Biochemist: Which surface of this putative Shewanella peptidase does the 63-residue minibinder cover?

The target sequence is: MNVALLSHTDTANASKALRYFINGLSNDLKSLPVVYIASEPDAQRQFFNPIADCYRQLGFNTVQYVELEQDFDAQATLKVLRAAGLVHLSGGDTFRFLYWLKQRGLDKQLYHLAENGLPIVGVSAGAMILTPDISSAILCGDTNSIGLANTSALNIVPFQFVPHVKNPQEPTAQIMDFVAHTQQDLLLCSDDDAVVLHSGLLMTESSLIPKNIHYFGQPNLVQQA

The starting binder is: MRIRRLEYEGTEYIAVLLRMDGELRLNVIVSDDPDRITVASAEVEDDSEVEEILRELIEELRQ

In silico complex, binder last:
Amino acid sequence: MNVALLSHTDTANASKALRYFINGLSNDLKSLPVVYIASEPDAQRQFFNPIADCYRQLGFNTVQYVELEQDFDAQATLKVLRAAGLVHLSGGDTFRFLYWLKQRGLDKQLYHLAENGLPIVGVSAGAMILTPDISSAILCGDTNSIGLANTSALNIVPFQFVPHVKNPQEPTAQIMDFVAHTQQDLLLCSDDDAVVLHSGLLMTESSLIPKNIHYFGQPNLVQQA
Amino acid sequence: MRIRRLEYEGTEYIAVLLRMDGELRLNVIVSDDPDRITVASAEVEDDSEVEEILRELIEELRQ
């Protein structure tokens, strides 16, 4: 499985991480489209357009917008996902994003596609979607306004994620309490931090942390005791 | 997943063969738009059917 976890897209280390991630992909994958999945409707394409331009500059010819709420076509979406070279999960409201992914069954489809080698980039909310659970979203100020009952997520990486942390190297008491209470490892990223995982996740008896993890900037993996 | 690029009568097609939940599917795409692709897709019982089904999907995309 190949994933990139970003807090933001417009910072120096986020850009380095994304270039590193894409340059590690086969040229065959770059011939296929990027599928951009919006966390919520983006009618003016204000968030989509800059990201689409970024992927075109990185060598993808087509970037296709998918949203989950309005005008959703399940058969058409699955066809496009099965032909994707990369999936981009946008930022936004994390609880709303996961709710609609589950309502459309795309949480399961994305997991199976990742098992087939489909690379996935997650940004902020999209990065939390790739983890075992999005309950960490409360630590970056998200609220469960949509009333999502089950916060279990795609479980592609073996740790939860907190974007937008001002100082990942000095975790707050709230963060430390979260790790202790949930018994989950927690990756903290500022907007100028990013993480790339290559070619599968290796789990060991002494750690749930993948051995193939590449850090950009100074993210902090706060481990359970 | 397996990816093949091919040209047929001046058009480039890309074929993606995936196995998910025990189902083998062949997806064939053509892109003439920076914002979307056109996809034809079919289930394949095994590798021996791939070339025949590939041809059928290309014909579908050409209509």
């Amino acid at each position: 499985m190949n994933v990139a976890l970003l807090s933001h897209t417009d910072t120096a280390n986020a850009s380095k991480a994304l270039r590193y991630f894409i340059n590690g992909l086969s040229n065959d994958l770059k011939s296929l489209p990027v599928v951009y999945i919006a966390s919520e409707p983006d009618a003016q394409r204000q968030f989509f357009n800059p990201i689409a331009d970024c992927y075109r500059q990185l060598g993808f010819n087509t970037v296709q917008y998918v949203e989950l709420e309005q005008d959703f076509d399940a058969q058409a979406t699955l066809k496009v996902l099965r032909a994707a070279g990369l999936v981009h999960l946008s930022g936004g409201d994390t609880f709303r994003f996961l709710y609609w992914l589950k309502q459309r069954g795309l949480d399961k489809q994305l997991y199976h596609l990742a098992e087939n080698g489909l690379p996935i980039v997650g940004v902020s909310a999209g990065a939390m979607i790739l983890t075992p659970d999005i309950s960490s979203a409360i630590l970056c100020g998200d609220t469960n306004s949509i009333g999502l009952a089950n916060t279990s997520a795609l479980n592609i990486v073996p740790f939860q994620f907190v974007p937008h942390v001002k100082n990942p190297q000095e975790p707050t008491a709230q963060i430390m309490d979260f790790v202790a209470h949930t018994q989950q490892d927690l990756l903290l990223c500022s907007d100028d931090d990013a993480v790339v995982l290559h070619s599968g996740l290796l789990m060991t008896e002494s750690s749930l942390i993948p051995k193939n993890i590449h850090y950009f900037g100074q993210p902090n993996l706060v481990q359970q005791a | 997943m397996r990816i093949r690029r091919l040209e047929y009568e001046g058009t480039e097609y890309i074929a993606v063969l995936l196995r998910m939940d025990g189902e083998l599917r062949l997806n064939v795409i053509v892109s003439d738009d920076p914002d979307r692709i056109t996809v034809a897709s079919a289930e394949v019982e095994d590798d021996s059917e791939v070339e025949e089904i590939l041809r059928e999907l290309i014909e579908e995309l050409r209509q």

Structural biologist: Its strands and loops lie across several helices and adjoining loops of the target. That surface includes the hydrophobic Leu29, Leu32 and Ala83, the charged Asp28, Lys79 and Arg82, and the polar Ser31, His112 and Asn116. All structures and binding effects here are computed, with nothing measured. Each mutant is compared with the template, meaning the best design so far.

Biochemist: What does Asn27Leu do to the starting binder?

Structural biologist: Predicted affinity decreases. Asn27, on the binder's third strand, rests against target Arg82, whereas the leucine mutant cannot be placed reliably. A polar amide probably suits that charged neighbour better than a hydrocarbon does.

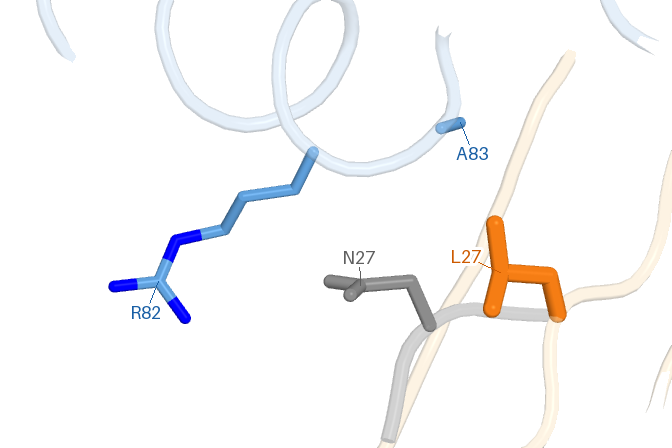
Asn27Leu is shown near target Arg82 and Ala83, with the old side chain gray, the new one orange and target residues blue. In every panel, a dashed line is a polar contact in that particular model; the text counts only contacts that most of the models share.

Biochemist: And Val39Ala, on the fourth strand?

Structural biologist: It also decreases predicted affinity. The valine touches target Lys79, whose long side chain offers nonpolar surface beneath its charge. Alanine may be too short to reach, though the mutant's position on the target is uncertain.

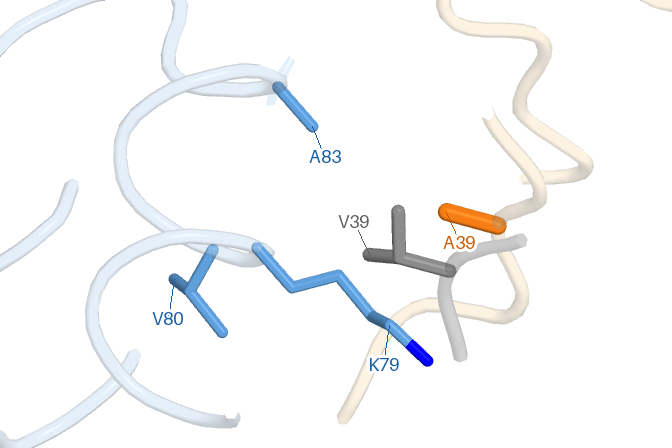
Val39Ala is shown with target Lys79, Val80 and Ala83.

Biochemist: How does Met20Trp fare?

Structural biologist: Modelled affinity decreases. On the second strand, the methionine lies against target Gln109, His112 and Leu113. No dependable complex emerges with tryptophan, so I can only infer that its rigid rings fit this helix less readily than a flexible chain.

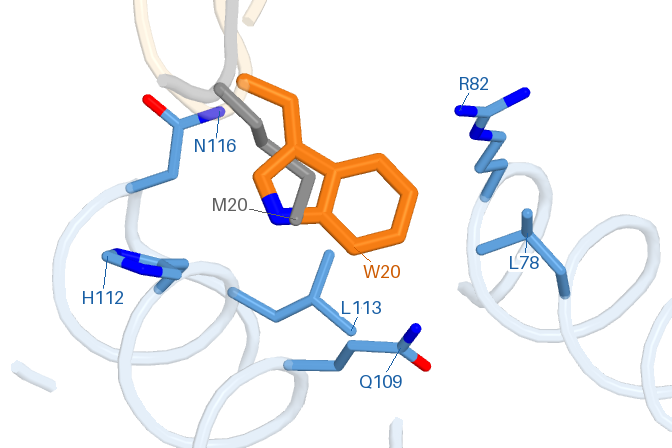
Met20Trp appears among target residues including Gln109, His112 and Leu113.

Biochemist: What about Ile14Tyr, on the same strand?

Structural biologist: Affinity is predicted to decrease. The isoleucine meets target Ser31 and Leu32, while the tyrosine's contacts are unresolved. A large ring with a hydroxyl may be a poorer partner for that leucine than a compact aliphatic group.

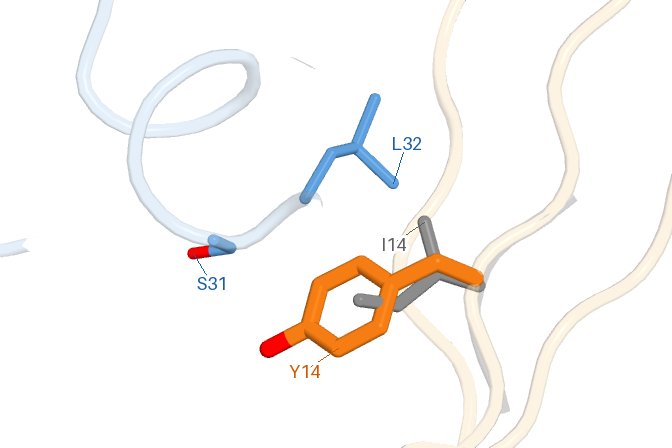
Ile14Tyr is drawn beside target Ser31 and Leu32.

Biochemist: What happens with Glu12Ser?

Structural biologist: Predicted affinity increases greatly, and this mutant becomes the template. Neither side chain at this second-strand position keeps a contact with the target, so the effect looks indirect. Elsewhere, binder Arg5 gains a salt bridge to target Asp28, binder Asn27 hydrogen-bonds to the backbone of target Arg82, and binder Met1 reaches target Leu118. Meanwhile, binder Ile3 and Val16 leave target Leu32, and binder Leu18 leaves target Arg82. Removing a negative charge might free Arg5 to pair with the target, but that is conjecture.

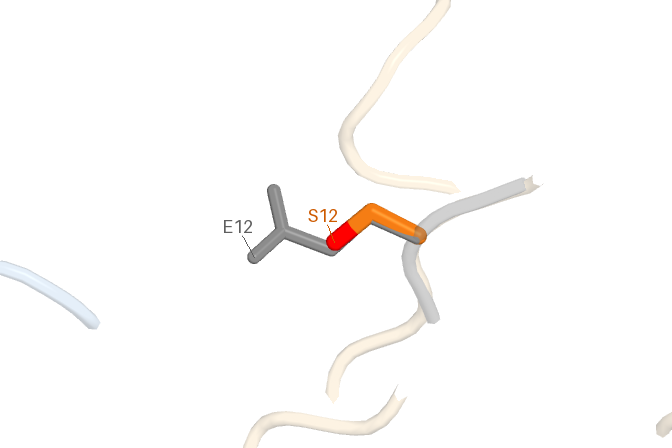
Glu12Ser is shown with the old binder laid onto the new pose and no target residue near enough to draw.

Biochemist: With Ser12 carried forward, what does Val39Asp do?

Structural biologist: It sharply decreases predicted affinity. The template's valine sits against target Lys79, and the mutant has no well-defined docking. A carboxylate could in principle pair with lysine, but the result suggests that nonpolar contact matters more here.

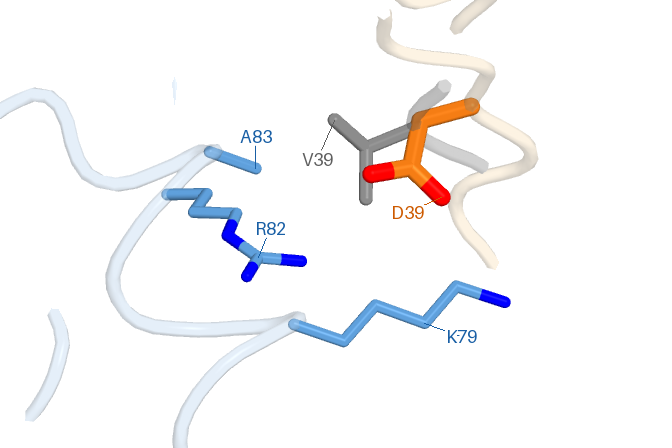
Val39Asp appears with target Lys79, Arg82 and Ala83.

Biochemist: And Ile14Phe?

Structural biologist: There is a large decrease in computed affinity. Isoleucine touches target Leu32 in this template; phenylalanine touches both Leu32 and Ser31, while binder Asp21 loses its hydrogen bond to target His112. The local contacts do not explain the penalty, though the ring may disturb how the sheet sits.

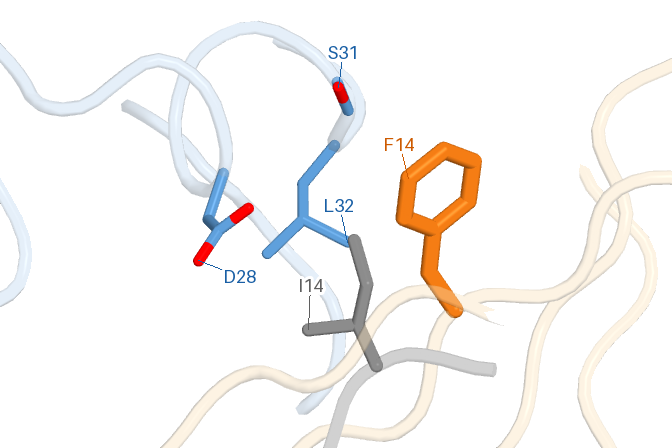
Ile14Phe is shown near target Asp28, Ser31 and Leu32.

Biochemist: How does Val39Ala behave on the Ser12 template?

Structural biologist: Here predicted affinity decreases steeply. Valine's contact with target Lys79 again gives way to an uncertain complex. Losing two methyl groups is costly in both backgrounds, which suggests that the position needs some hydrophobic bulk.

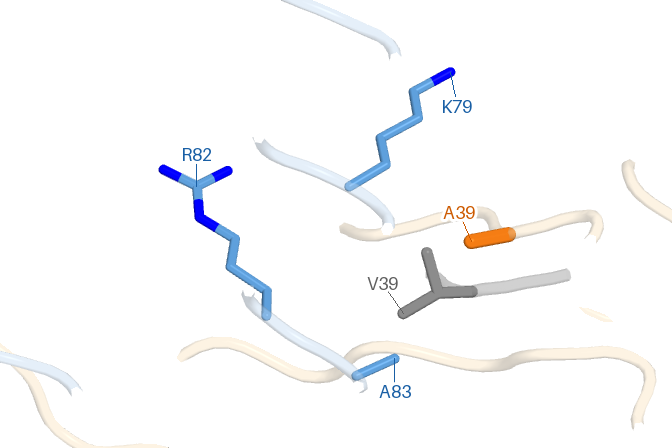
Val39Ala is drawn with target Lys79, Arg82 and Ala83.

Biochemist: What does Met20His give?

Structural biologist: A decrease in predicted affinity. Histidine keeps methionine's contact with target His112, but binder Val39 parts from target Lys79. As with tryptophan, a ring may be awkward to accommodate, here with consequences elsewhere in the interface.

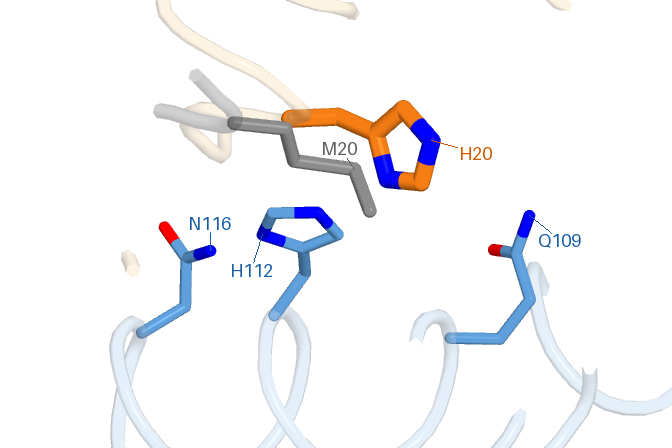
Met20His appears beside target Gln109, His112 and Asn116.

Biochemist: What about Ile14Gln?

Structural biologist: Modelled affinity decreases greatly. Glutamine still touches target Leu32, but the binder shifts. Its Met1 loses both a backbone hydrogen bond to target Asn116 and contact with target Leu118, and its Arg5 loses a hydrogen bond to target Ser31. Taken with the aromatic substitutions, this suggests that isoleucine's shape and hydrophobicity both count.

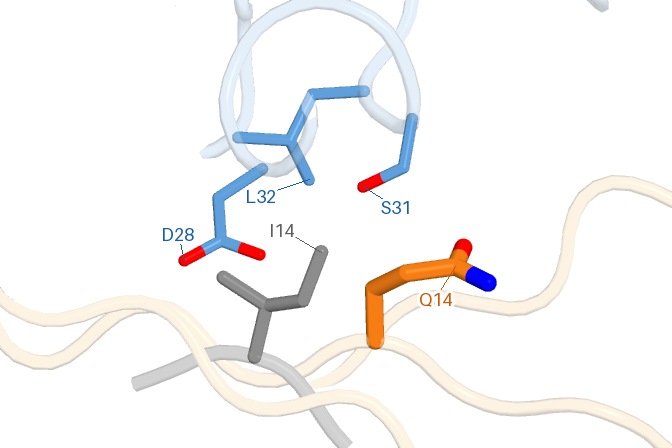
Ile14Gln is shown with target Asp28, Ser31 and Leu32.

Biochemist: And Met20Ser?

Structural biologist: Predicted affinity is essentially unchanged, so the template keeps methionine. Serine also contacts target His112, while binder Met1 picks up target Leu29 and binder Val39 picks up target Arg82. Position 20 apparently does not need a long hydrophobic chain, even though both ring-bearing replacements fare poorly.

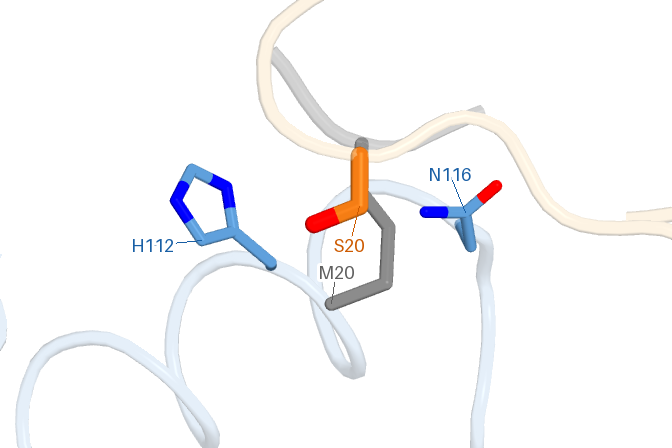
Met20Ser is drawn near target His112 and Asn116.

Biochemist: What is the effect of Ser41Glu?

Structural biologist: Expected affinity decreases sharply. This fourth-strand serine lies against target Arg82, and the glutamate mutant yields no trustworthy arrangement. Despite the complementary charge, there may be too little room for a longer side chain.

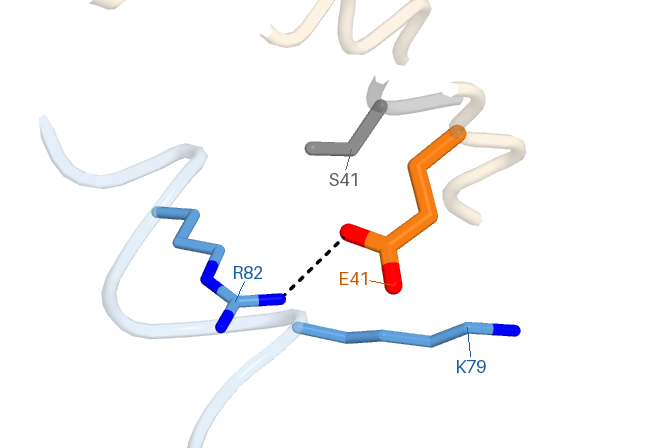
Ser41Glu appears with target Lys79 and Arg82.

Biochemist: And Ser41Asn at the same position?

Structural biologist: That substitution also brings a large decrease in predicted affinity. What replaces serine's contact with target Arg82 is unclear, because the binder's placement is unreliable. Since a neutral amide and an acid both suffer, size is a likelier cause than charge alone.

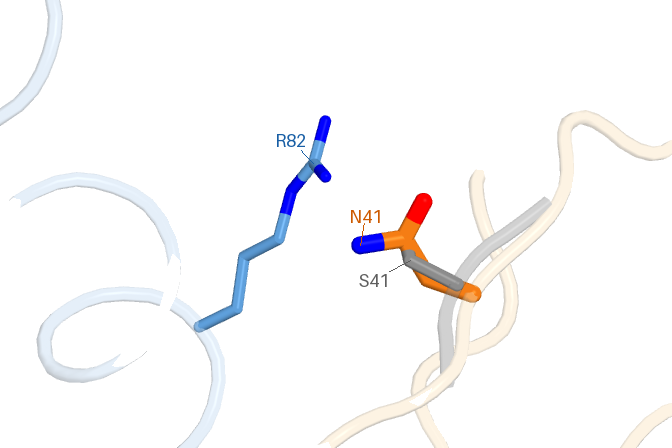
Ser41Asn is shown by target Arg82, with the mutant laid onto the earlier design's pose.

Biochemist: How does Met1Tyr turn out?

Structural biologist: Computed affinity decreases greatly. The binder's terminal methionine nestles against target Asn116 and Leu118, and forms a backbone-to-backbone hydrogen bond with Asn116. Tyrosine leaves the binding mode in doubt. Its backbone could make the same bond, so the bulky ring is the probable difficulty.

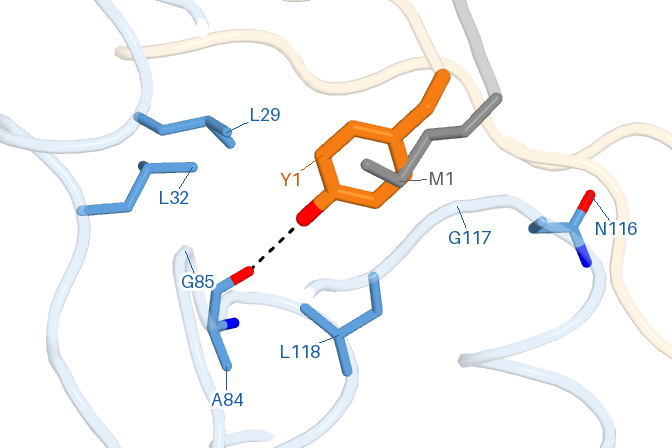
Met1Tyr is drawn among target residues including Leu29, Leu32, Asn116 and Leu118.

Biochemist: What does Asn27Gln do?

Structural biologist: It strongly decreases predicted affinity. The template's asparagine both leans on target Arg82 and hydrogen-bonds to its backbone; with glutamine, no clear complex forms in the prediction. The amide is retained, but an extra methylene plausibly carries it out of bonding position.

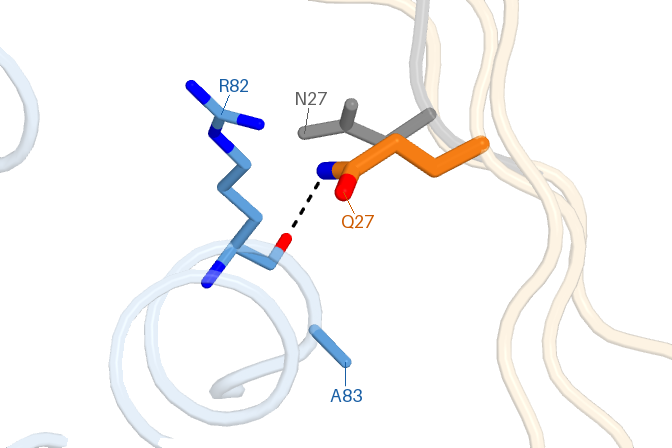
Asn27Gln appears beside target Arg82 and Ala83.

Biochemist: And Asp47Glu?

Structural biologist: Predicted affinity increases, and Glu47 joins Ser12 in the template. The position lies in the binder's helix, where neither acid makes lasting contact with the target. Binder Asp21 loses its hydrogen bond to target His112, so the contacts leave the gain unexplained. Glutamate generally favors helices more than aspartate does, which might contribute.

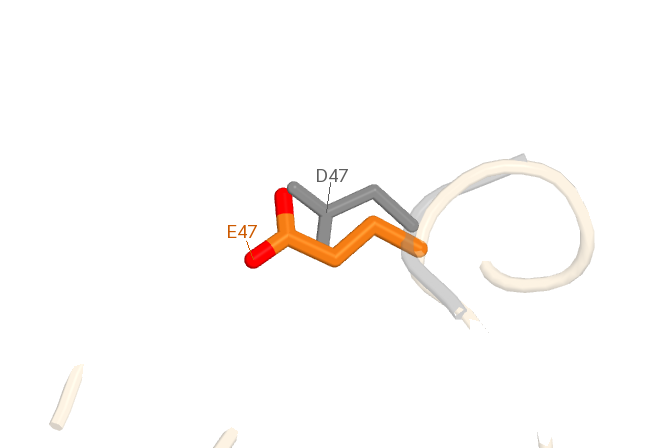
Asp47Glu is shown with no target residue close enough to draw.

Biochemist: What happens with Ile29Ala?

Structural biologist: Affinity is predicted to decrease steeply. This third-strand isoleucine spans target Leu32 and Ala83, whereas the alanine mutant cannot be positioned with any certainty. A lone methyl group probably leaves that hydrophobic patch poorly covered.

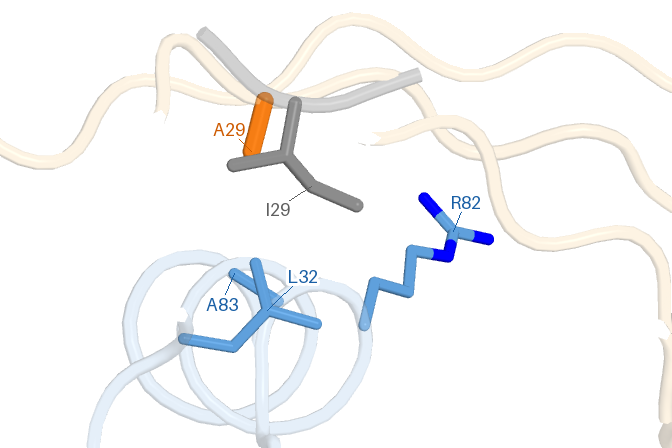
Ile29Ala is drawn with target Leu32, Arg82 and Ala83.

Biochemist: Which design ranks best overall?

Structural biologist: Glu12Ser+Asp47Glu, with a confidently modelled interface and predicted affinity far above that of the starting binder.

Its sequence is: MRIRRLEYEGTSYIAVLLRMDGELRLNVIVSDDPDRITVASAEVEDESEVEEILRELIEELRQ

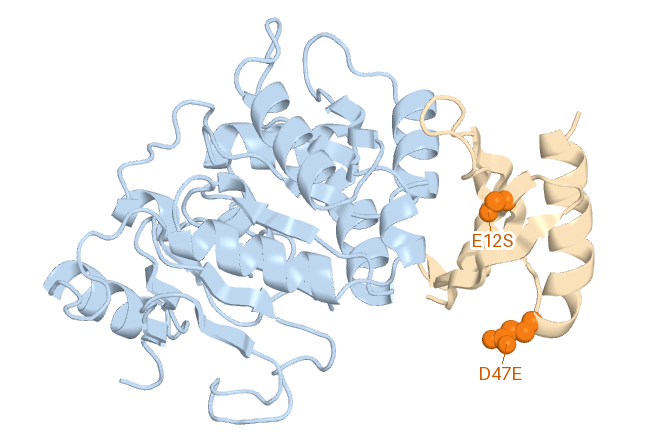
The whole final complex shows the target in pale blue and the binder in pale orange, with the Glu12Ser+Asp47Glu side chains as orange spheres.

Biochemist: So what does this target want from a binder?

Structural biologist: The predictions favor branched aliphatic side chains on the binder's sheet: Ile14 against target Leu32, Ile29 across target Leu32 and Ala83, and Val39 against target Lys79 and Arg82. Beside that arginine they favor short polar residues, with binder Asn27 bonding to its backbone and binder Ser41 lying alongside. Flexible Met1 suits the target's Asn116 and Leu118. Binder Arg5 engages target Asp28 and Ser31, although no substitution tests it directly. Away from the contacts, serine is preferred at binder position 12 and glutamate at 47, while position 20 accepts methionine or serine.

On the binder, the predictions argue against rings at 1, 14 and 20, glutamine at 14, alanine at 29 or 39, leucine or glutamine at 27, and larger side chains at 41. They also disfavor acids at 39 and 41 despite the target's positive charges nearby, suggesting that fit matters more there than charge pairing.